The site in question poses a problem of mixed chemistry: acidic and basic side chains lie close together, with little hydrophobic surface between them, so a binder must make up for the water it displaces from both kinds of charge. The target is an FeS cluster biogenesis domain-containing protein from Actinomycetota, possibly a single domain of it, and the binder is a nanobody of 116 residues. All structures and binding effects described here are predictions, and none has been measured.

Target sequence: MDTDTAVLTVTPKAARKAHALAEKEGRPDAALRLRVVAGGCSGFSYELSFTDAPEPDDHVIEVEGFRVLVDPRSAPIVRGSTLEFNDALLGGGLKVLNPQATHECACGESFSI

Starting nanobody: QVQLVESGGGLVRTGGSLRLSCAASGSISYRSSIKWYRQAPGLQREWIATIFRKRPATYASSVEGRFTGSRENEETVYLYLNNLEPEDTAVYYCEVFSPSSDEDYWGQGTQVTVSS

Predicted complex (target, then binder):
Amino acid sequence: MDTDTAVLTVTPKAARKAHALAEKEGRPDAALRLRVVAGGCSGFSYELSFTDAPEPDDHVIEVEGFRVLVDPRSAPIVRGSTLEFNDALLGGGLKVLNPQATHECACGESFSI
Amino acid sequence: QVQLVESGGGLVRTGGSLRLSCAASGSISYRSSIKWYRQAPGLQREWIATIFRKRPATYASSVEGRFTGSRENEETVYLYLNNLEPEDTAVYYCEVFSPSSDEDYWGQGTQVTVSS
Repeated sequence: MDTDTAVLTVTPKAARKAHALAEKEGRPDAALRLRVVAGGCSGFSYELSFTDAPEPDDHVIEVEGFRVLVDPRSAPIVRGSTLEFNDALLGGGLKVLNPQATHECACGESFSI
Repeated sequence: QVQLVESGGGLVRTGGSLRLSCAASGSISYRSSIKWYRQAPGLQREWIATIFRKRPATYASSVEGRFTGSRENEETVYLYLNNLEPEDTAVYYCEVFSPSSDEDYWGQGTQVTVSS
């Protein structure tokens, strides 16, 4: 029985690409914050942003020295998700694969549980 | 347009120490984190350290406490390898991302061999 499910799994490729994006923005020391926000046609959306200021209660996922942060409110909603990088020319980039999501908007930018 | 050169590898005995360096040339360097990887024969490349510009370096658990990274200046980073063990035998690489070219750059590697 699995009594602990990780809040978020971050692939090494996603961590490297996120770090590269932070460096491209001139913020090589920043972490990536994943936050679930209200919005979109299905009720929730993911928000990815860079921050230099982790909060004490953040869940911290560190891969190859790069930190991804999930705030306590977002953690239960994303628990078990994977942050990956999709190489597709259209629609590619950093993606959250959330096994708890039961619906996604036709545009692919929002979800519900 | 960016070149990375690792140096400082060699043959040492168990318990010995080495200092590796990674020198970057070109337009990239002073804003980027520099990462260290190693690859032992027949194994996958392993991340071992990230040397940040402003925050403390981070390390893989396999080397934490024995390896120390530091930034000498905007183009040169060191990795101090202490208390070396035969399992540390590998080619050591540095890697940097260039925002201007949107590409990762790797050095050619420097061999570290630890004898018993």

Numbering runs sequentially along each chain, with no antibody scheme applied. The target offers helical residues R16, K17, H19, A20, E23 and K24, loop residues P28, D29, E64 and G65, and strand residues E62 and R67. At the start, the nanobody's CDR1 and CDR3 face the helix, CDR2 meets the loops, and framework residues Y37 and W47 rest against target E64. Every swap is in the nanobody, and each round is built on and compared with the current lead, initially the starting design.

## Round 1: S33G

S33G, in CDR1, sharply reduces predicted binding. The serine hydrogen-bonds to target H19 and, through its backbone, to E23, whereas the glycine variant cannot be placed reliably on the target. Losing the hydroxyl and loosening the backbone could both contribute.

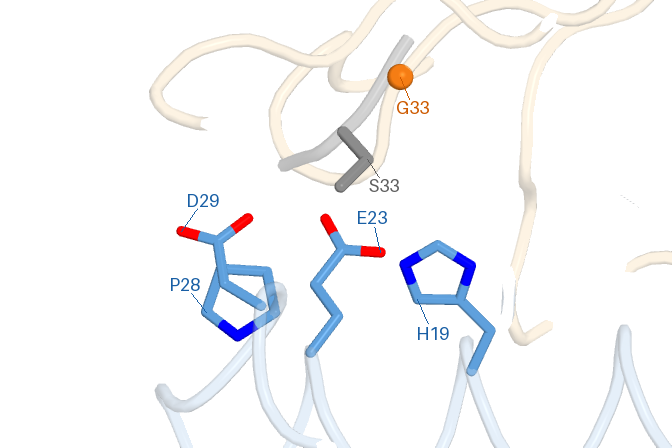
S33G beside target H19 and E23, with the old side chain gray, the new one orange and target residues blue. These views use one predicted model apiece and draw its polar contacts as dashes; a bond that most other predictions lack is treated as absent in the text.

## Round 2: R55G

The CDR2 swap R55G brings a large predicted loss. R55 lies against target D29 and R67, and without it no dependable binding geometry emerges. Its packing, and perhaps its attraction to D29, seem to outweigh the cost of sitting near another arginine.

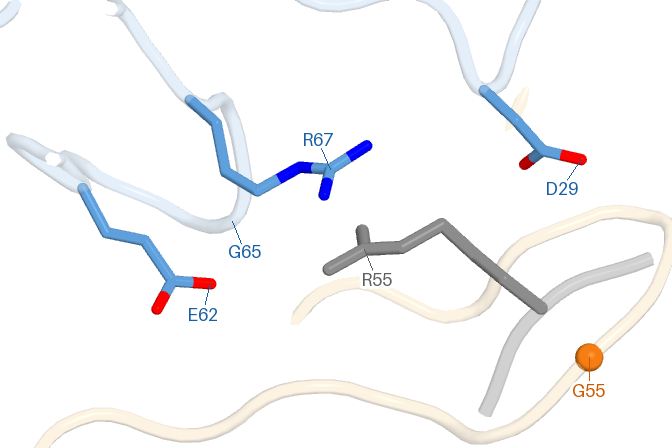
R55G with target D29, G65 and R67.

## Round 3: F97M

With F97M in CDR3, predicted binding is essentially unchanged. The phenylalanine covers target A20 and E23, while methionine leans on R16 instead. Salt bridges appear from nanobody K35 to target E64 and from nanobody D104 to target R16, but nanobody F52 and K54 lose hold of target D29. These shifts may cancel out, and the lead keeps F97.

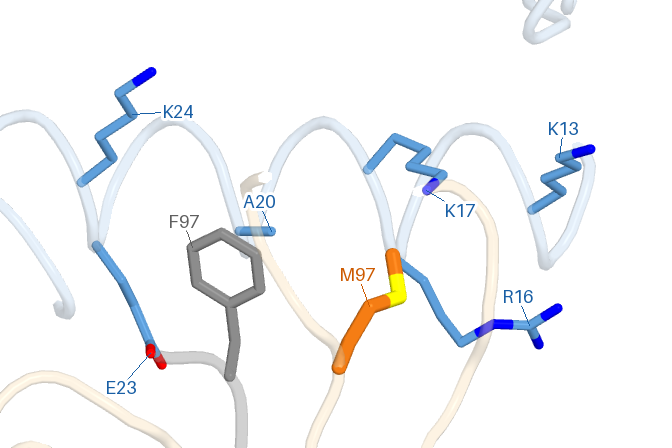
F97M with target R16, A20 and E23.

## Round 4: T58S

T58S, in CDR2, improves predicted binding. Threonine only grazes target E62 and G65, but serine forms a hydrogen bond to E62. Dropping the methyl group probably lets the hydroxyl turn toward the carboxylate. This design becomes the current lead.

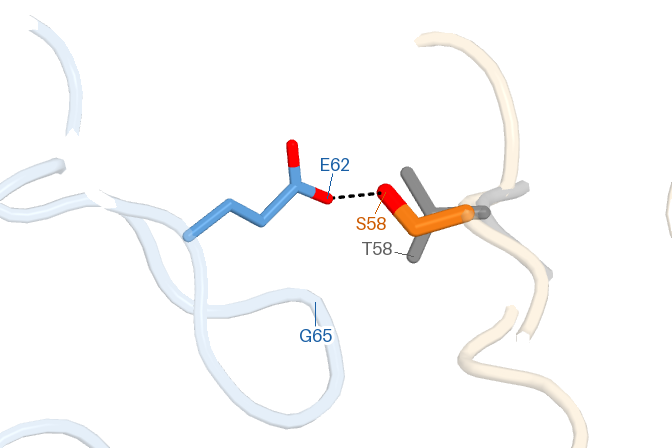
T58S with target E62 and G65.

## Round 5: R31Q

R31Q, in CDR1, is predicted to be tolerated, with no real gain or loss. Both side chains merely brush target P28, which suggests that this position contributes little. R31 stays.

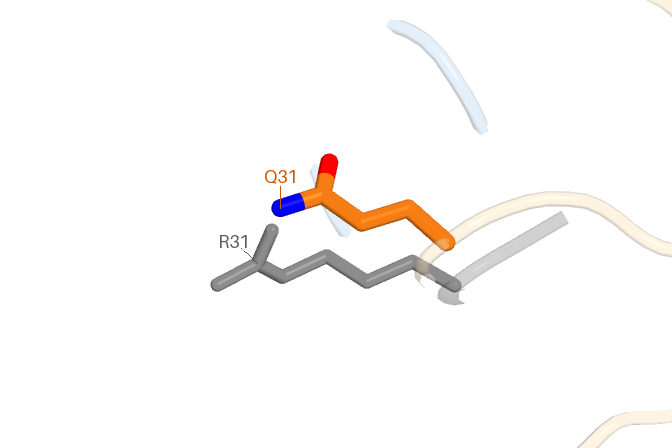
R31Q, with no target residue close enough to be drawn.

## Round 6: F52R

Predicted affinity decreases with the CDR2 swap F52R. The ring lies against target G65, and arginine replaces that packing with a hydrogen bond to the G65 backbone. Nanobody R55 loses its own bond to that backbone, and the salt bridge from nanobody D102 to target K24 disappears. A flat ring seems the better cover for a glycine, which leaves the main chain exposed.

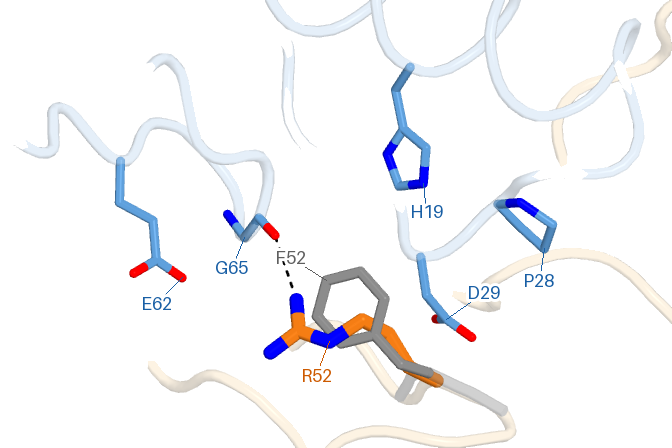
F52R with target H19, D29 and G65.

## Round 7: S33R and K54I

Together, S33R in CDR1 and K54I in CDR2 are predicted to destabilize the complex severely. In the lead, S33 bonds to target H19 and E23, and the backbone of K54 bonds to target D29. The variant's placement is too uncertain to show new contacts. Arginine may crowd the space that serine fills, but neither swap can be blamed separately.

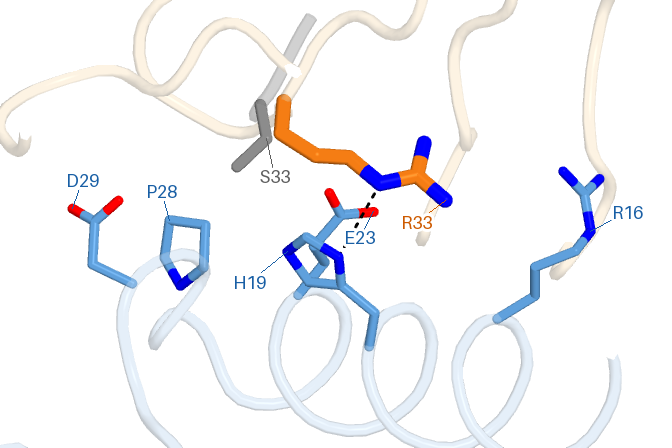
S33R with target H19, E23 and D29.

## Round 8: F97K

F97K reduces predicted binding. The ring's contact with target A20 and E23 gives way to a model with no trustworthy arrangement of the two proteins. Although lysine could in principle pair with E23, it offers less nonpolar surface and brings a positive charge toward target R16 and K24.

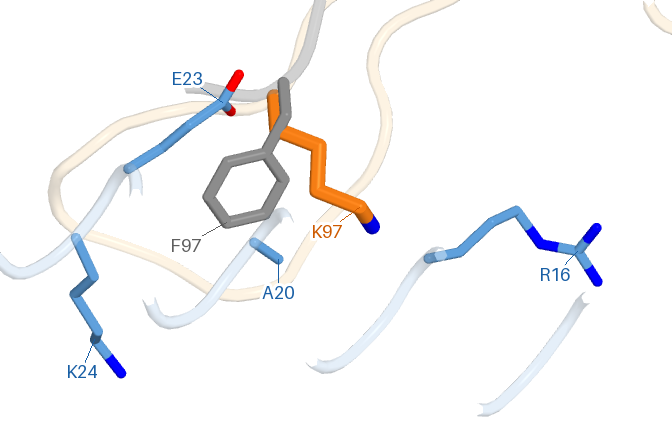
F97K with target R16, A20, E23 and K24.

## Round 9: F97R

F97R gives a predicted loss. Arginine still reaches target A20 but gives up the packing on E23 and forms no salt bridge in return. As with lysine, a cation appears to be a poor substitute for the ring on this stretch of helix.

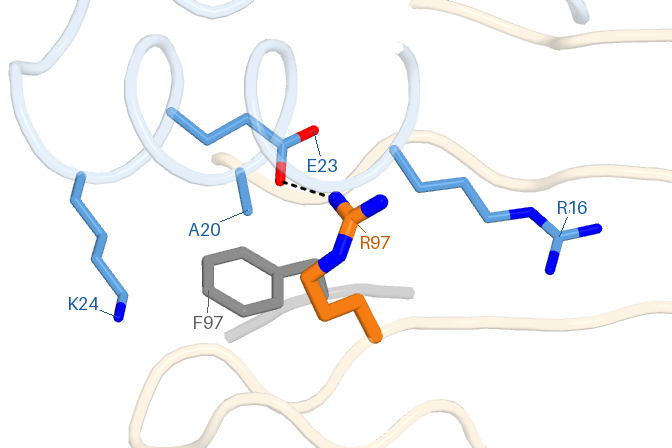
F97R with target R16, A20, E23 and K24.

## Round 10: S58I

S58I is predicted to be highly damaging. Isoleucine cannot make the serine's hydrogen bond to target E62, and the variant finds no convincing fit. A branched hydrocarbon beside a carboxylate probably adds crowding and displaces water without compensation.

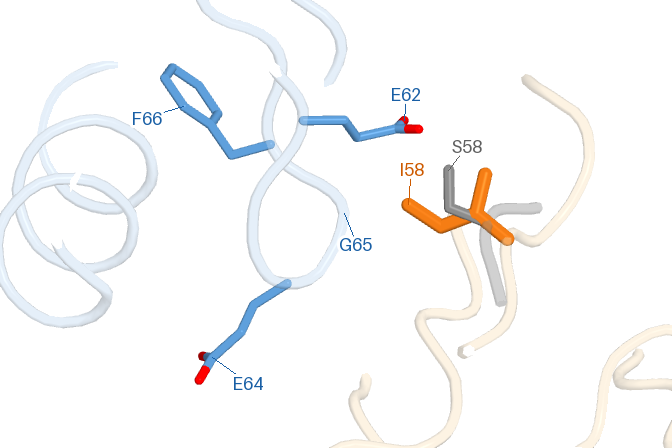
S58I with target E62, E64 and G65.

## Round 11: F97H

Predicted affinity decreases steeply with F97H. Phenylalanine's packing on target A20 and E23 has no reliably modelled counterpart in the variant. Histidine's smaller, more polar ring may cover the helix poorly, though the contacts do not explain why it fares so badly.

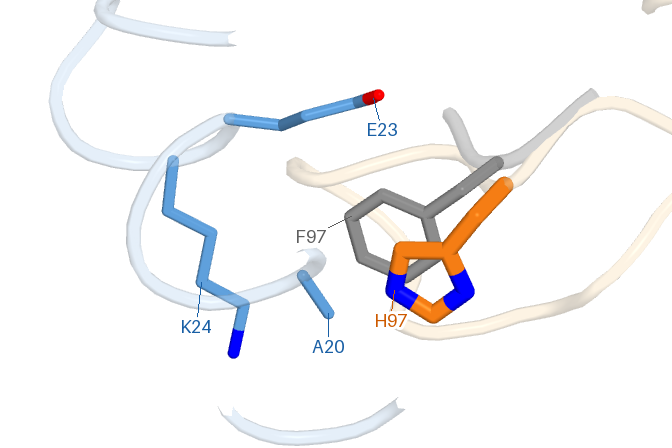
F97H laid onto the earlier design's pose, with target A20, E23 and K24.

## Round 12: K35I

The CDR1 swap K35I causes a large predicted loss. In the current lead, K35 has only glancing contact with target R16, H19 and E64, and the isoleucine variant has no well-defined position on the target. Such light contacts do not account for the size of the effect, although a nonpolar side chain may be unwelcome in these polar surroundings.

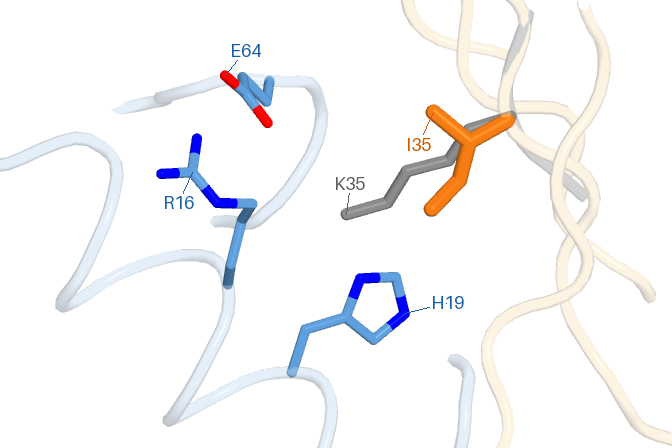
K35I laid onto the earlier design's pose, with target R16, H19 and E64.

## Round 13: K54L and S58D

Pairing K54L with S58D in CDR2 greatly reduces predicted binding. The lead's bonds from the K54 backbone to target D29 and from S58 to target E62 cannot be traced in the variant, whose docking is uncertain. Aspartate would plausibly repel E62, but the leucine may share responsibility.

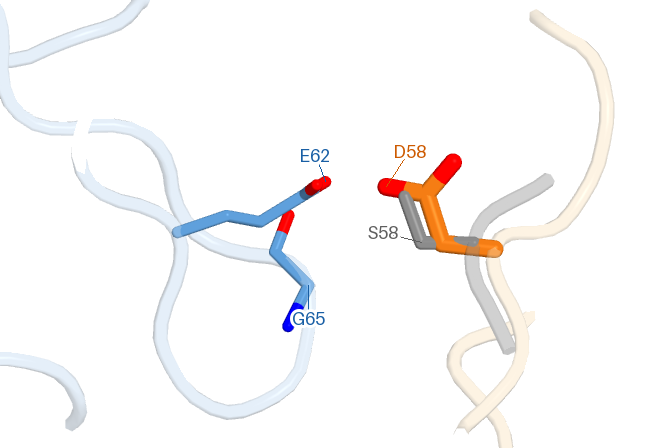
S58D with target E62 and G65.

## Round 14: T50K and D102N

T50K in CDR2, combined with D102N in CDR3, is predicted to destabilize the complex. Lysine keeps the threonine's hydrogen bond to the target E64 backbone, adds one to H19, and presses against H19 and G65. Meanwhile, nanobody S33 loses its bond to H19, Y37 its bond to E64, and F52 its packing on G65. The neutral N102 only skims target K24, where aspartate makes a salt bridge. The lysine may be displacing its neighbors, but its effect cannot be separated from the lost charge pair.

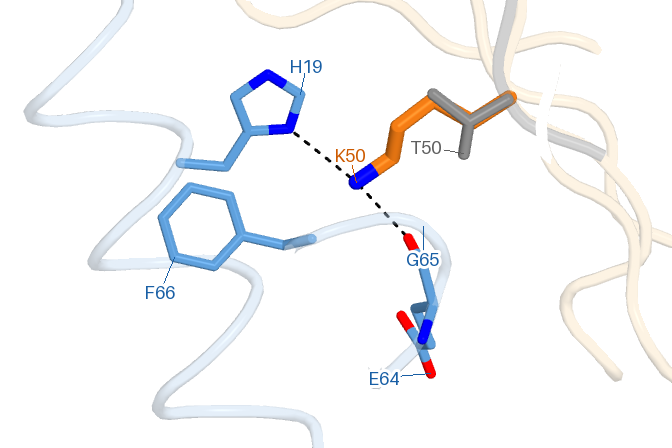
T50K with target H19, E64 and G65.

## Round 15: D104Y

D104Y, in CDR3, is predicted to stabilize the complex. The aspartate has no lasting contact with the target, whereas tyrosine lies against target R16 and hydrogen-bonds to its backbone. Nanobody Y37 also gains a bond to R16 and nanobody S32 one to target E23, although K35 now sits near the like charge of R16. Tyrosine's reach and its pairing of a ring with a hydroxyl probably suit this end of the helix. The variant takes over as the current lead.

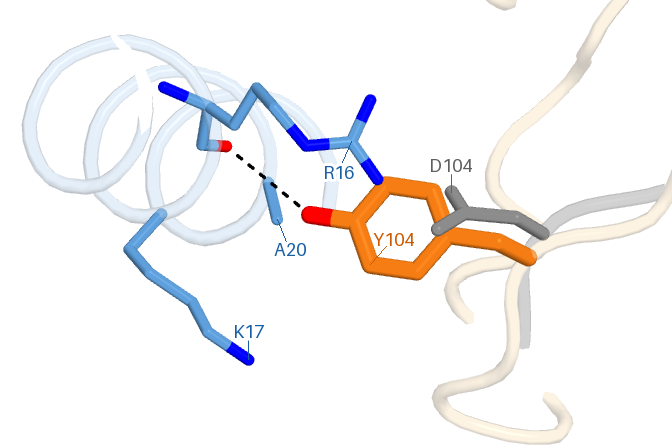
D104Y with target R16, K17 and A20.

## Round 16: K35G

K35G reduces predicted binding. Glycine removes the positive charge near target R16, but it makes no persistent contact itself, and nanobody F52 slips off target G65. Since isoleucine also does poorly here, the lysine may help organize the binding face in a way that its direct contacts do not reveal.

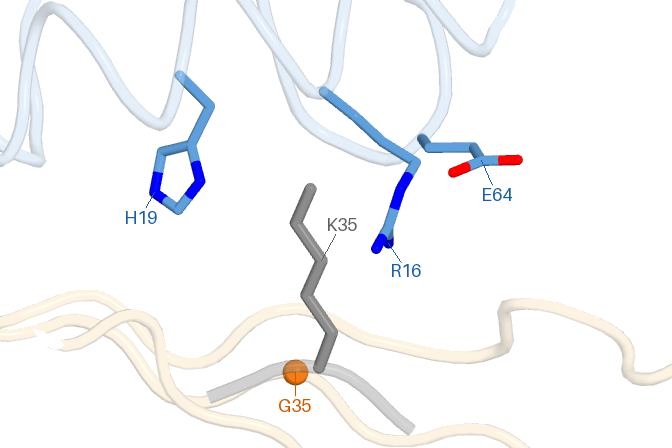
K35G with target R16, H19 and E64.

## Round 17: R31S and F97Y

R31S together with F97Y leaves predicted affinity about where it is. Serine, like arginine, hardly reaches target P28, and tyrosine covers target A20, E23 and K24 just as phenylalanine does. The preserved contacts suggest that there is room for the extra hydroxyl. Neither swap is carried forward.

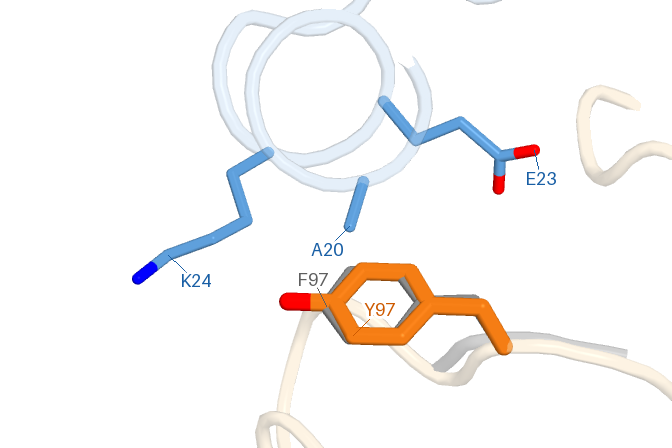
F97Y with target A20, E23 and K24.

## Round 18: F97P

F97P is predicted to be damaging. Proline retains contact with target A20 and E23 but not K24. Nanobody P99 comes away from E23 and K24, and nanobody D102 switches its salt bridge from target K24 to K17. Proline's short ring and restricted backbone probably reshape CDR3.

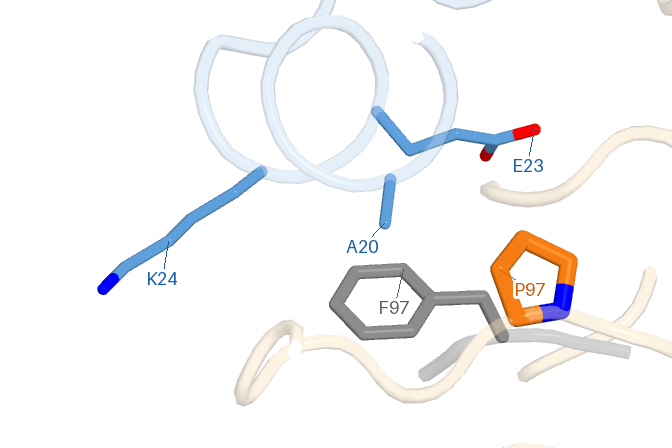
F97P with target A20, E23 and K24.

## Round 19: R53V and K54R

R53V and K54R, neighbors in CDR2, jointly increase predicted affinity. Both positions keep their backbone hydrogen bonds to target D29, and valine adds packing against P28, while nanobody S32 loses its bond to target E23. A compact nonpolar side chain is a plausible partner for the proline ring, and arginine preserves the charge at 54, but the credit belongs to the pair. Both swaps enter the lead.

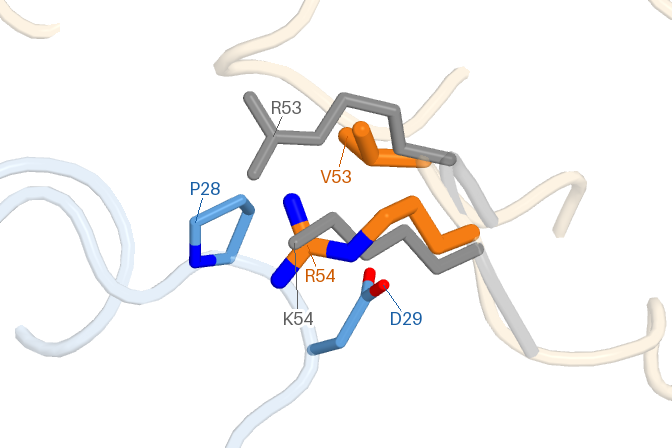
R53V and K54R with target P28 and D29.

## The resulting design

The best design overall carries R53V, K54R, T58S and D104Y. It shows a large predicted gain over the starting nanobody, and its interface is modelled with confidence.

Final nanobody: QVQLVESGGGLVRTGGSLRLSCAASGSISYRSSIKWYRQAPGLQREWIATIFVRRPASYASSVEGRFTGSRENEETVYLYLNNLEPEDTAVYYCEVFSPSSDEYYWGQGTQVTVSS

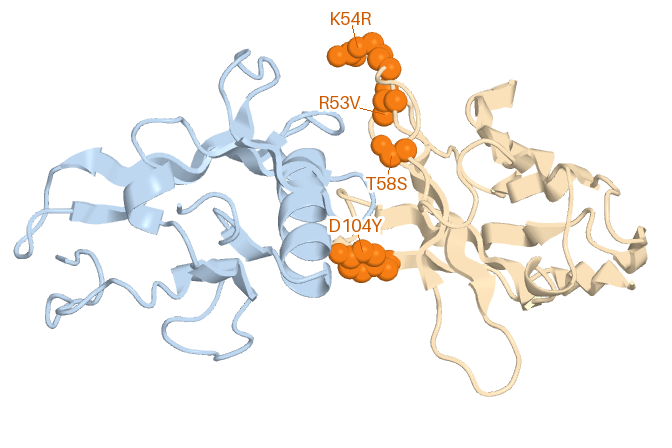
The final complex, with the target pale blue, the binder pale orange and the side chains that differ from the start as orange spheres.

## What the target wants

Along the target helix, the predictions favor serine at nanobody position 33, bonding to H19 and E23, and a large, mostly nonpolar side chain at 97 over A20. Phenylalanine, tyrosine and methionine are comparable there, while lysine, arginine, histidine and proline are best avoided. Tyrosine is preferred to aspartate at 104, by target R16. The final model also has nanobody P99 resting on target E23 and K24, and salt bridges from nanobody E95 to target R16 and from nanobody D102 to target K24.

Across the target's loops and strands, the predictions favor a small hydroxyl side chain at nanobody position 58 for E62, phenylalanine at 52 over G65, and arginine at 55 beside D29. The V53 and R54 pair covers target P28 and holds D29 through backbone bonds, while nanobody Y37, W47 and T50 surround target E64. Position 31 appears permissive.

The swaps to avoid include glycine at nanobody positions 33, 35 or 55, isoleucine at 35 or 58, and arginine at 52. Nearby like charges are not sufficient reason to remove a residue, since replacing K35 or R55 reduces predicted binding in every case tried.